# Design review: a minibinder for a beta-galactoside-binding lectin-like protein

The starting design is a 65-residue minibinder with three strands and a long, aspartate-rich loop, and the model finds no convincing place for it on the target. That target is a beta-galactoside-binding lectin-like protein from skates (Rajidae), possibly a single domain of it.

Target sequence: MQNTERRISLFHLTGLKIKHGDSVEVEGRVKSDTARFAIELGVDAANVAIHFNPRFSDSGSKIVLNNLINSHWQTQQIEENPLVKEEDFTVLITFNADNFEIVVCNKTTLQFPNHSEKDMLEEFWINGDIQVKRVTINSLIN

Starting binder: MKKKKDRKVPLTNEGKEDVFVIRNLKDGDYFFFKPKDDDDDDDDEIIIRHIESGKRKQITFEFLD

A model of the two together, with the target as the first chain:
């Protein structure tokens, strides 16, 4: 079982209108005792289009990417984790029609398919125990 | 306690009016969760900035350390 339970979020925004080309940036710091955290964008709690989940362990650190459809986790994608405990980081997630582009610390770029038929994401979550410094939502004004 | 209904921040790329309320970790309609500070029961402050420049809109939530 990849991820079984959703917990109270560290930071949760609702009522968003994130459209293709829009992005969310998180600036934060991984604590010395952080085991994992997640940054998510979705339609609601049962339908998460991107779950970005850095994990830290003595045997290695990985980033798990996945999406949630009708409360069911889909196929995970595993990437190397460039984040370092006790250091500041940035993560920029851009929502595109066919994928999510995730830029970690302005250096490492990851991509994850957009499996959602929706053209608008409405909720944003940060889960886990990190120090959040800033969250920025970037949108185009028509 | 933060203001309830008078606190509006546009969250759309269309610049249309949207409503969200920032509350002390709970909300019936919409909400955000504040990170813990040094005191387990105290709420942190979040500064919200809304910046429009040209064709872009930014909404920034800055967590005071």
């Amino acid at each position: 079982m990849q991820n079984t339970e959703r917990r109270i979020s560290l930071f949760h925004l609702t009522g968003l209108k994130i459209k293709h080309g829009d992005s969310v940036e998180v600036e934060g710091r991984v604590k010395s005792d952080t085991a994992r955290f997640a940054i998510e964008l979705g339609v609601d709690a049962a339908n998460v289009a991107i779950h970005f989940n850095p994990r830290f362990s003595d045997s290695g650190s990985k980033i798990v990417l996945n999406n949630l459809i009708n409360s069911h986790w889909q196929t995970q994608q595993i990437e190397e984790n460039p984040l370092v405990k006790e250091e500041d980081f940035t993560v920029l997630i851009t929502f595109n029609a066919d994928n999510f582009e995730i830029v970690v610390c302005n250096k490492t770029t990851l991509q994850f398919p957009n499996h959602s038929e929706k053209d608008m994401l409405e909720e944003f979550w940060i889960n886990g125990d990190i120090q959040v410094k800033r969250v920025t939502i970037n949108s185009l004004i028509n | 306690m933060k203001k309830k209904k008078d606190r509006k921040v546009p969250l759309t790329n269309e610049g249309k009016e949207d409503v969200f309320v920032i509350r002390n970790l709970k909300d019936g309609d919409y909400f955000f969760f504040k990170p813990k500070d040094d005191d387990d029961d105290d709420d942190d402050e979040i500064i919200i900035r809304h910046i429009e420049s040209g064709k872009r809109k930014q909404i920034t939530f800055e967590f005071l350390d």

All structures and effects on binding here are a prediction model's presumably reasonable guesses, and none is measured.

## Step 1: Phe33Leu

Phe33Leu ranks about the same as the starting design, which remains the running best. The substitution trades an aromatic ring in the binder's first strand for a smaller hydrophobic side chain. Neither version docks reliably, so there are no contacts to compare.

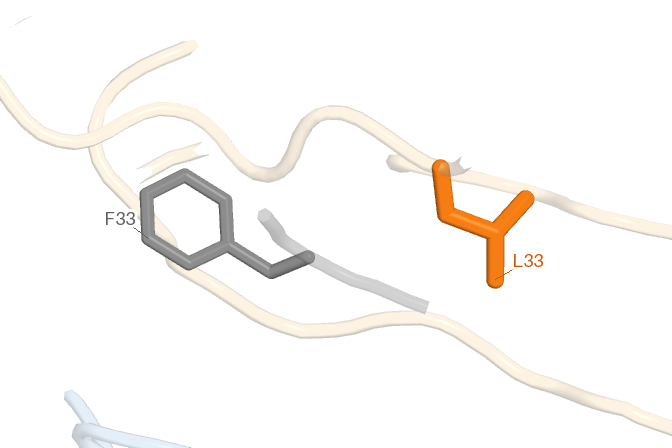
Phe33Leu, with the old binder laid onto the new pose, the old side chain gray and the new one orange; target residues, blue when shown, are too distant to draw. The close-ups each come from a single predicted structure, whose polar contacts are dashed; some don't hold up in repeat predictions, and the text doesn't count them.

## Step 2: Asp44Leu

Asp44Leu ranks better and becomes the running best. Leu44 makes no consistent contact with the target, so the benefit is presumably indirect, perhaps from removing a charge at the end of the binder's acidic loop.

The binder now has a defined pose. Its third strand pairs, backbone to backbone, with the target strand running through Lys133, Val135, Ile137 and Ser139, while binder Phe61 and Phe63 rest against target Phe11.

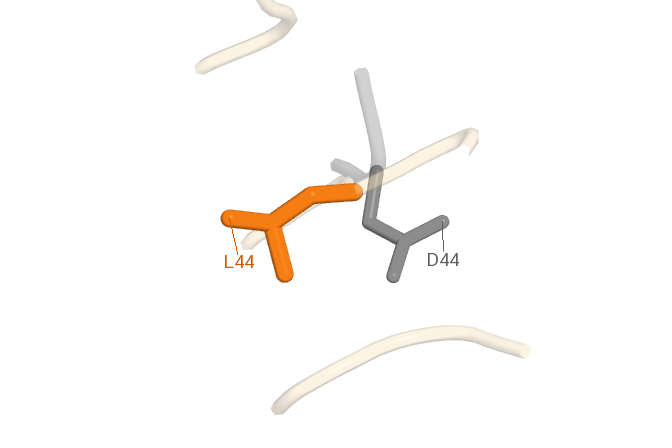
Asp44Leu, with no target residue near enough to draw.

## Step 3: Ile59Gln + Phe61Leu

With Ile59Gln + Phe61Leu, the design ranks far worse and is set aside. In the running best, these third-strand residues form backbone hydrogen bonds with target Ile137 and Val135, respectively, and Phe61 nestles against target Phe11, Leu13 and Val135. The variant has no dependable pose. Leucine may cover that hydrophobic patch less well than a ring, though Gln59 could also be responsible.

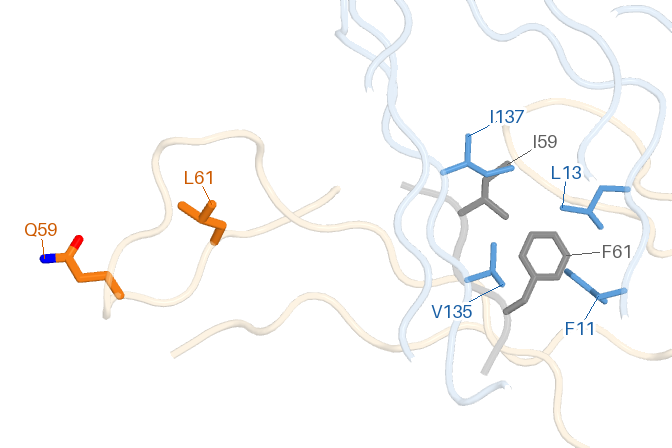
Ile59Gln + Phe61Leu laid onto the earlier pose, with target Phe11, Leu13, Val135 and Ile137.

## Step 4: Tyr30Thr + Lys34Ala

Tyr30Thr + Lys34Ala leaves the ranking essentially unchanged and is not kept. Binder position 30 lies in the first strand and position 34 in a loop. Neither engages the target steadily before or after, which fits the neutral result.

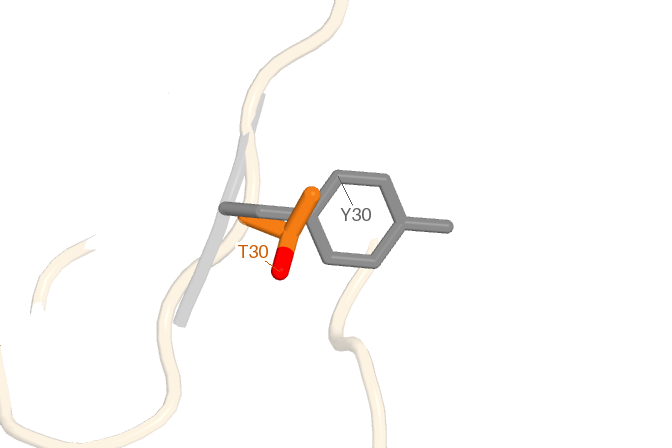
Tyr30Thr, with no target residue within drawing distance.

## Step 5: Lys55Glu + Phe63Leu

Lys55Glu + Phe63Leu makes the design far less likely to bind, by the model, and the running best stands. The substitutions fall at opposite ends of the paired stretch. Binder Lys55 shares a backbone hydrogen bond with target Ile141, while Phe63 bonds to the backbone of target Lys133 and lies against Phe11, Val132 and Lys133. The variant no longer docks convincingly, which could reflect the reversed charge, the lost ring or both.

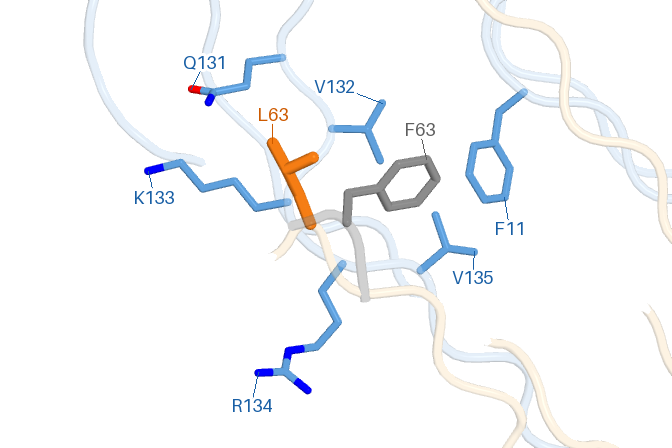
Phe63Leu, with target Phe11 and Gln131 through Val135.

## Step 6: Phe61Lys

Phe61Lys ranks worse and is dropped. Where the binder's ring meets target Phe11, Leu13 and Val135, lysine offers a flexible, charged side chain, and the pose becomes uncertain. Burying a charge among those nonpolar residues is probably costly. Because the substitution comes alone, it shows that this side chain matters to the prediction.

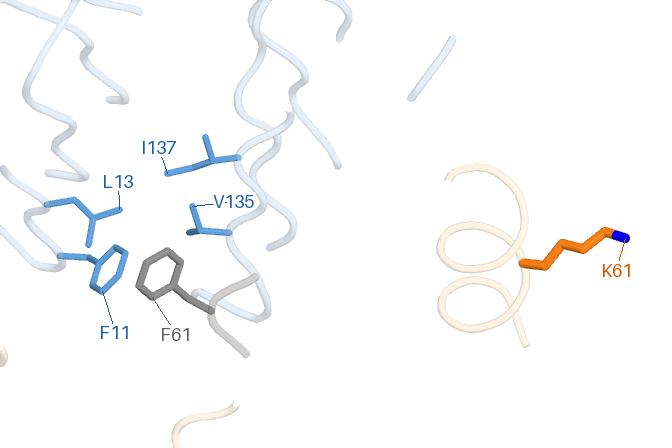
Phe61Lys laid onto the earlier pose, beside target Phe11, Leu13, Val135 and Ile137.

## Step 7: Lys57Arg + Phe61Glu

Lys57Arg + Phe61Glu ranks far worse, so neither substitution is carried forward. In the running best, third-strand Lys57 pairs with the backbone of target Ser139 and leans against Ser139 and Ile141. The variant cannot be placed with confidence. Arginine preserves the positive charge, so glutamate at the hydrophobic patch is the likelier cause, in keeping with step 6, although the two effects are not separated.

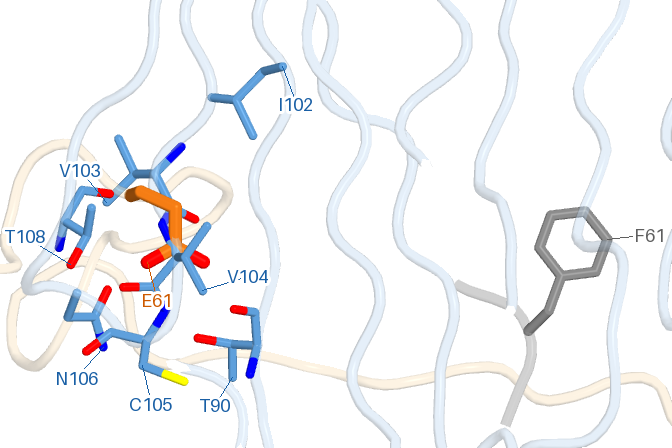
Phe61Glu laid onto the earlier pose, with target Thr90, Ile102 through Asn106, and Thr108.

## Step 8: Asp37Lys

By the model, Asp37Lys is about as likely to bind as the running best, which stays in place. The substitution reverses a charge in the binder's acidic loop, where neither side chain has a lasting contact with the target. Reducing that loop's negative charge evidently does not always help.

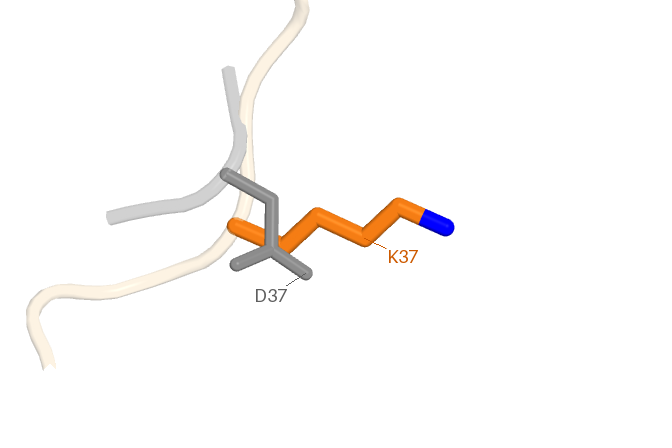
Asp37Lys, with no target residue close enough to appear.

## Step 9: Lys55Glu + Lys57Gly

The pair Lys55Glu + Lys57Gly ranks worse and is discarded. The two binder lysines hold one end of the pairing through backbone bonds to target Ile141 and Ser139, and without them no clear pose emerges. Glycine could make the same backbone bond, but it gives up side-chain packing and tends to loosen a strand. Lys55Glu also appears in step 5, but never alone, so its own cost is unknown.

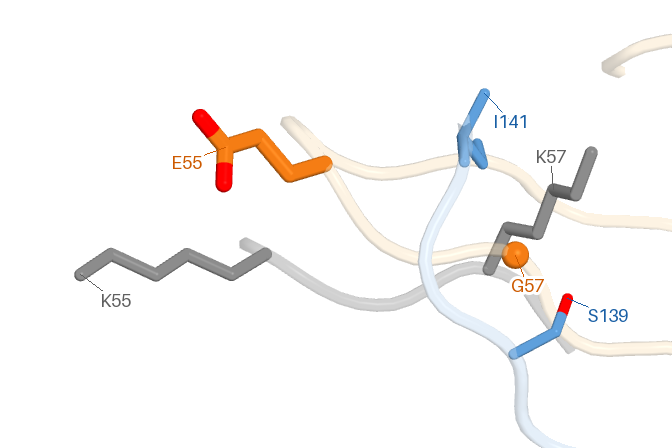
Lys55Glu + Lys57Gly, with target Ser139 and Ile141.

## Step 10: Phe32Tyr + Ile59Thr

Phe32Tyr + Ile59Thr ranks better, and both substitutions join the running best. Binder position 32, in the first strand, has no stable target contact with either ring. Thr59 retains the backbone hydrogen bond to target Ile137, and farther along, binder Phe63 gains packing against target Arg134 and Val135.

Threonine, like isoleucine, branches at its beta carbon and suits a strand, so it may preserve the pairing while making the surface more polar. Either substitution could account for the gain.

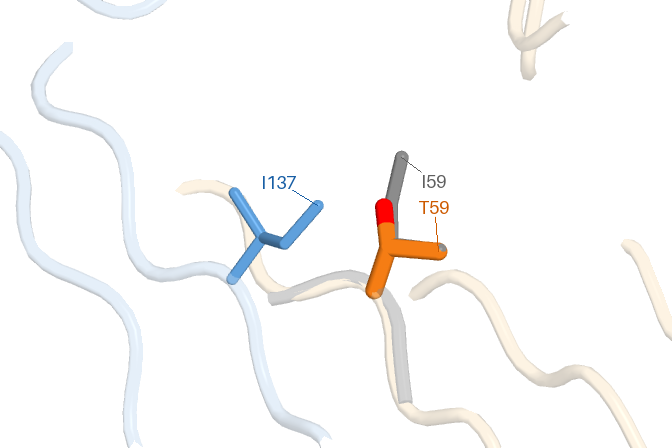
Ile59Thr beside target Ile137.

## Step 11: Val21Asn + Glu62Trp

The model finds Val21Asn + Glu62Trp more likely to bind, making it the running best. In a binder loop, Val21 only grazes target Thr14, whereas Asn21 forms a hydrogen bond with it. In the third strand, Trp62 gives up glutamate's salt bridge with target Arg134 and lies against that arginine instead.

Binder Arg23 also gains contact with target Gly15 and a salt bridge with Glu122, and binder Thr59 now packs against target Ile137. A better-seated loop may explain the result, but neither substitution is tested alone.

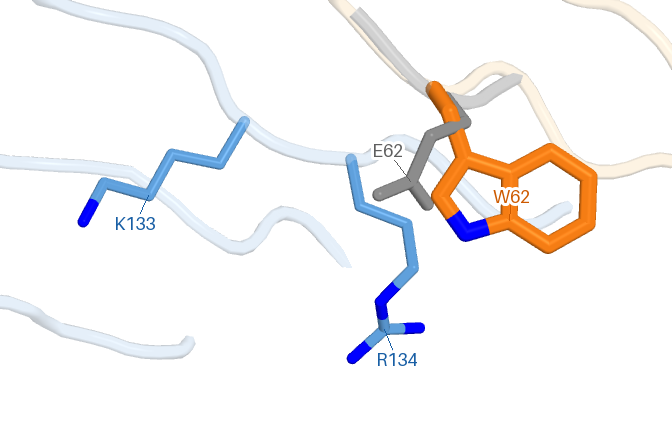
Glu62Trp, with target Lys133 and Arg134.

## Step 12: Tyr30Thr + Phe33Leu

Tyr30Thr + Phe33Leu ranks worse and is not adopted. Neither first-strand position contacts the target steadily in either version, yet binder Asp65 loses its hydrogen bond to target Gln131. Each substitution appears earlier in a neutral step, on a different background. Removing both rings together may disturb the binder's own fold, though the local contacts offer no explanation.

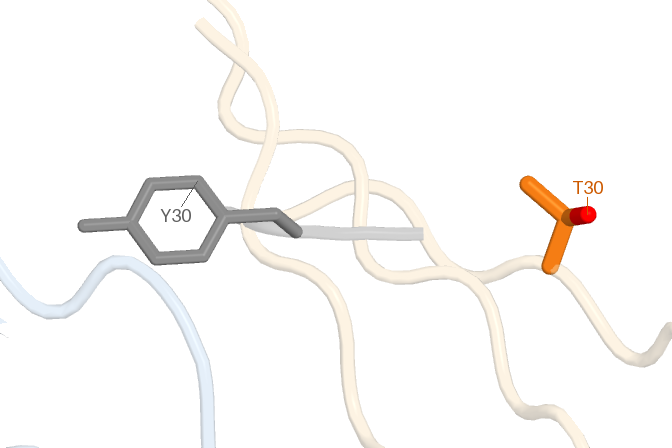
Tyr30Thr, with the old binder laid onto the new pose and no target residue near enough to show.

## Step 13: Ile46Thr + Phe63His

Ile46Thr + Phe63His ranks far worse, leaving the running best as it is. Binder Ile46, in the second strand, touches target Phe11, as does Phe63, which also lies along target Val132 through Val135. Both replacements are more polar, and the model loses confidence in the pose. Poorer hydrophobic cover for target Phe11 is a plausible shared cause.

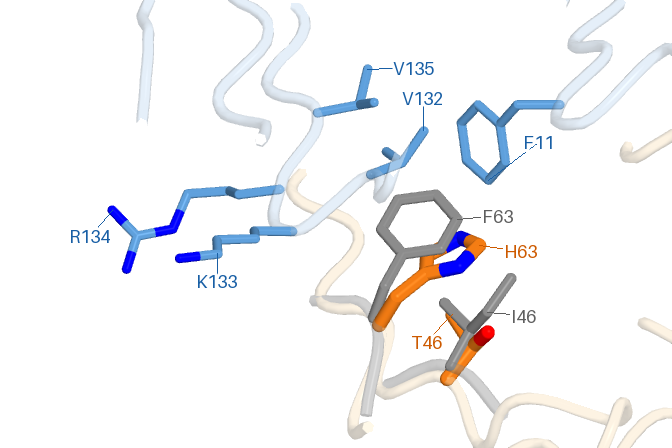
Ile46Thr + Phe63His, with target Phe11 and Val132 through Val135.

## Step 14: Ile22Tyr + Thr59Ser

With Ile22Tyr + Thr59Ser, binding is far less likely, by the model, and the pair is rejected. In the binder's loop, Tyr22 keeps isoleucine's backbone bond to target Thr14 and its packing against Leu16, and also reaches Ile137. Ser59 keeps its backbone bond to target Ile137 but loses threonine's packing there, and binder Asn21 loses its hydrogen bond to target Thr14.

The bulky tyrosine may shift the loop, while unbranched serine may support the strand less well. A new contact does not guarantee a better design.

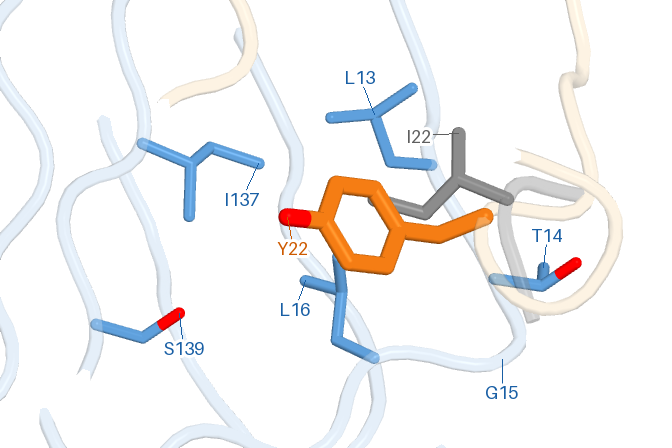
Ile22Tyr, with target Leu13 through Leu16, Ile137 and Ser139.

## Step 15: Thr59Leu + Phe63Leu

Thr59Leu + Phe63Leu ranks far worse and is left behind. In the running best, Thr59 sits against target Ile137, and Phe63 spans target Phe11 and Val132 through Val135. With leucines there, no reliable pose remains. Every variant that replaces Phe63 fares this badly, which suggests that the ring matters, although each carries a second substitution. Here, losing beta branching at position 59 may also contribute.

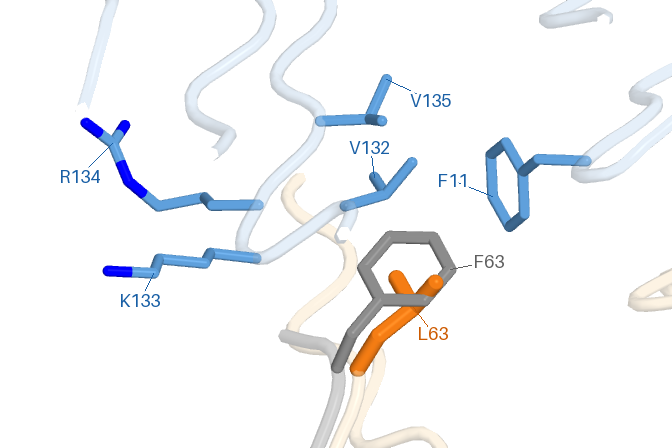
Phe63Leu, shown with target Phe11 and Val132 through Val135.

## Step 16: Asp37Lys + Leu44Ala + Trp62Glu

Asp37Lys + Leu44Ala + Trp62Glu ranks better, and all three substitutions are carried forward. Binder Glu62 restores the salt bridge with target Arg134 in place of tryptophan's packing. Ala44 gives up leucine's glancing contact with target Leu10 and Phe11, and position 37 still has no steady partner.

Elsewhere, binder Lys57 gains packing against target Ser139. Binder Asp18 loses its backbone bond to target His12, while Phe61 and Phe63 lose packing against target Val135 and Arg134, respectively. The restored charge pair may outweigh these losses, but its effect is not isolated. Neither Trp62 nor Leu44 proves necessary for a good ranking.

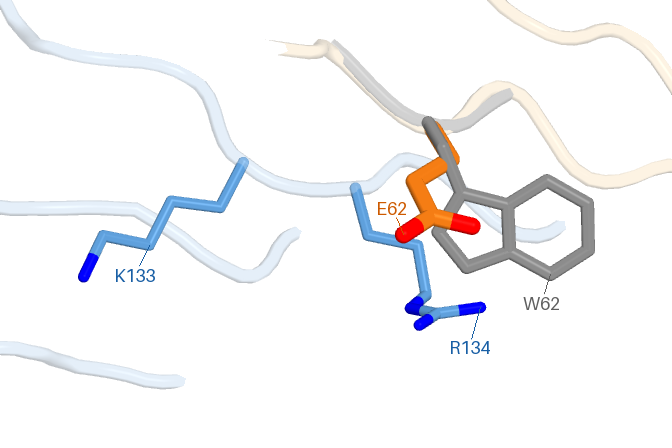
Trp62Glu, with target Lys133 and Arg134.

## The final design

The design from step 16 is the overall best and ranks far better than the start, with a confidently predicted interface. Its net substitutions are Val21Asn + Phe32Tyr + Asp37Lys + Asp44Ala + Ile59Thr.

Final binder: MKKKKDRKVPLTNEGKEDVFNIRNLKDGDYFYFKPKKDDDDDDAEIIIRHIESGKRKQTTFEFLD

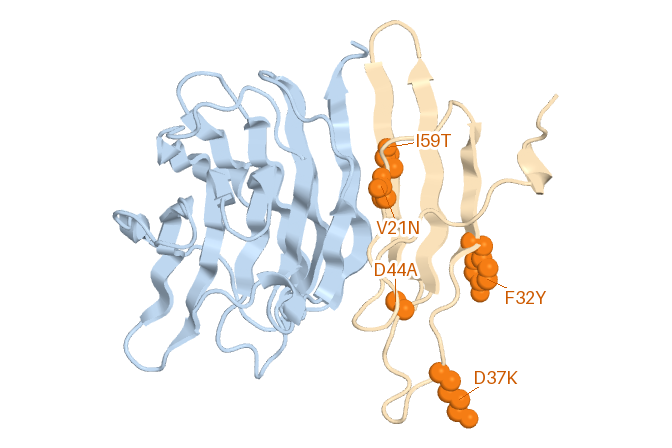
The whole final complex, with the target pale blue, the binder pale orange and side chains that differ from the start as orange spheres.

## What this target wants from a binder

The predictions favor backbone pairing along two target segments. Binder residues 55 to 63 follow the target from Ile141 back to Lys133, while binder Phe20, Ile22 and Arg23 bond along target His12, Thr14 and Gly15.

They also favor phenylalanine at binder positions 61 and 63, which join Phe20 over the hydrophobic patch around target Phe11. The evidence is most direct at 61. Position 59, opposite target Ile137, appears to suit a beta-branched residue, preferably threonine, and position 22 an aliphatic one against target Leu16.

Around this core, the best design pairs binder Glu62 with target Arg134 and binder Arg23 with target Glu122, and it keeps Lys55 and Lys57 near target Ile141. Asn21 and Tyr32 arrive in improved designs, but their separate value is unknown. At binder position 44, both leucine and alanine appear compatible with the pose, whereas the starting design with aspartate does not dock reliably.

The predictions argue against a charge at binder position 61 and against replacing either third-strand phenylalanine. Paired substitutions also caution against glutamate at 55, glycine at 57, threonine at 46, tyrosine at 22, losing beta branching at 59, and removing the rings at 30 and 33 together.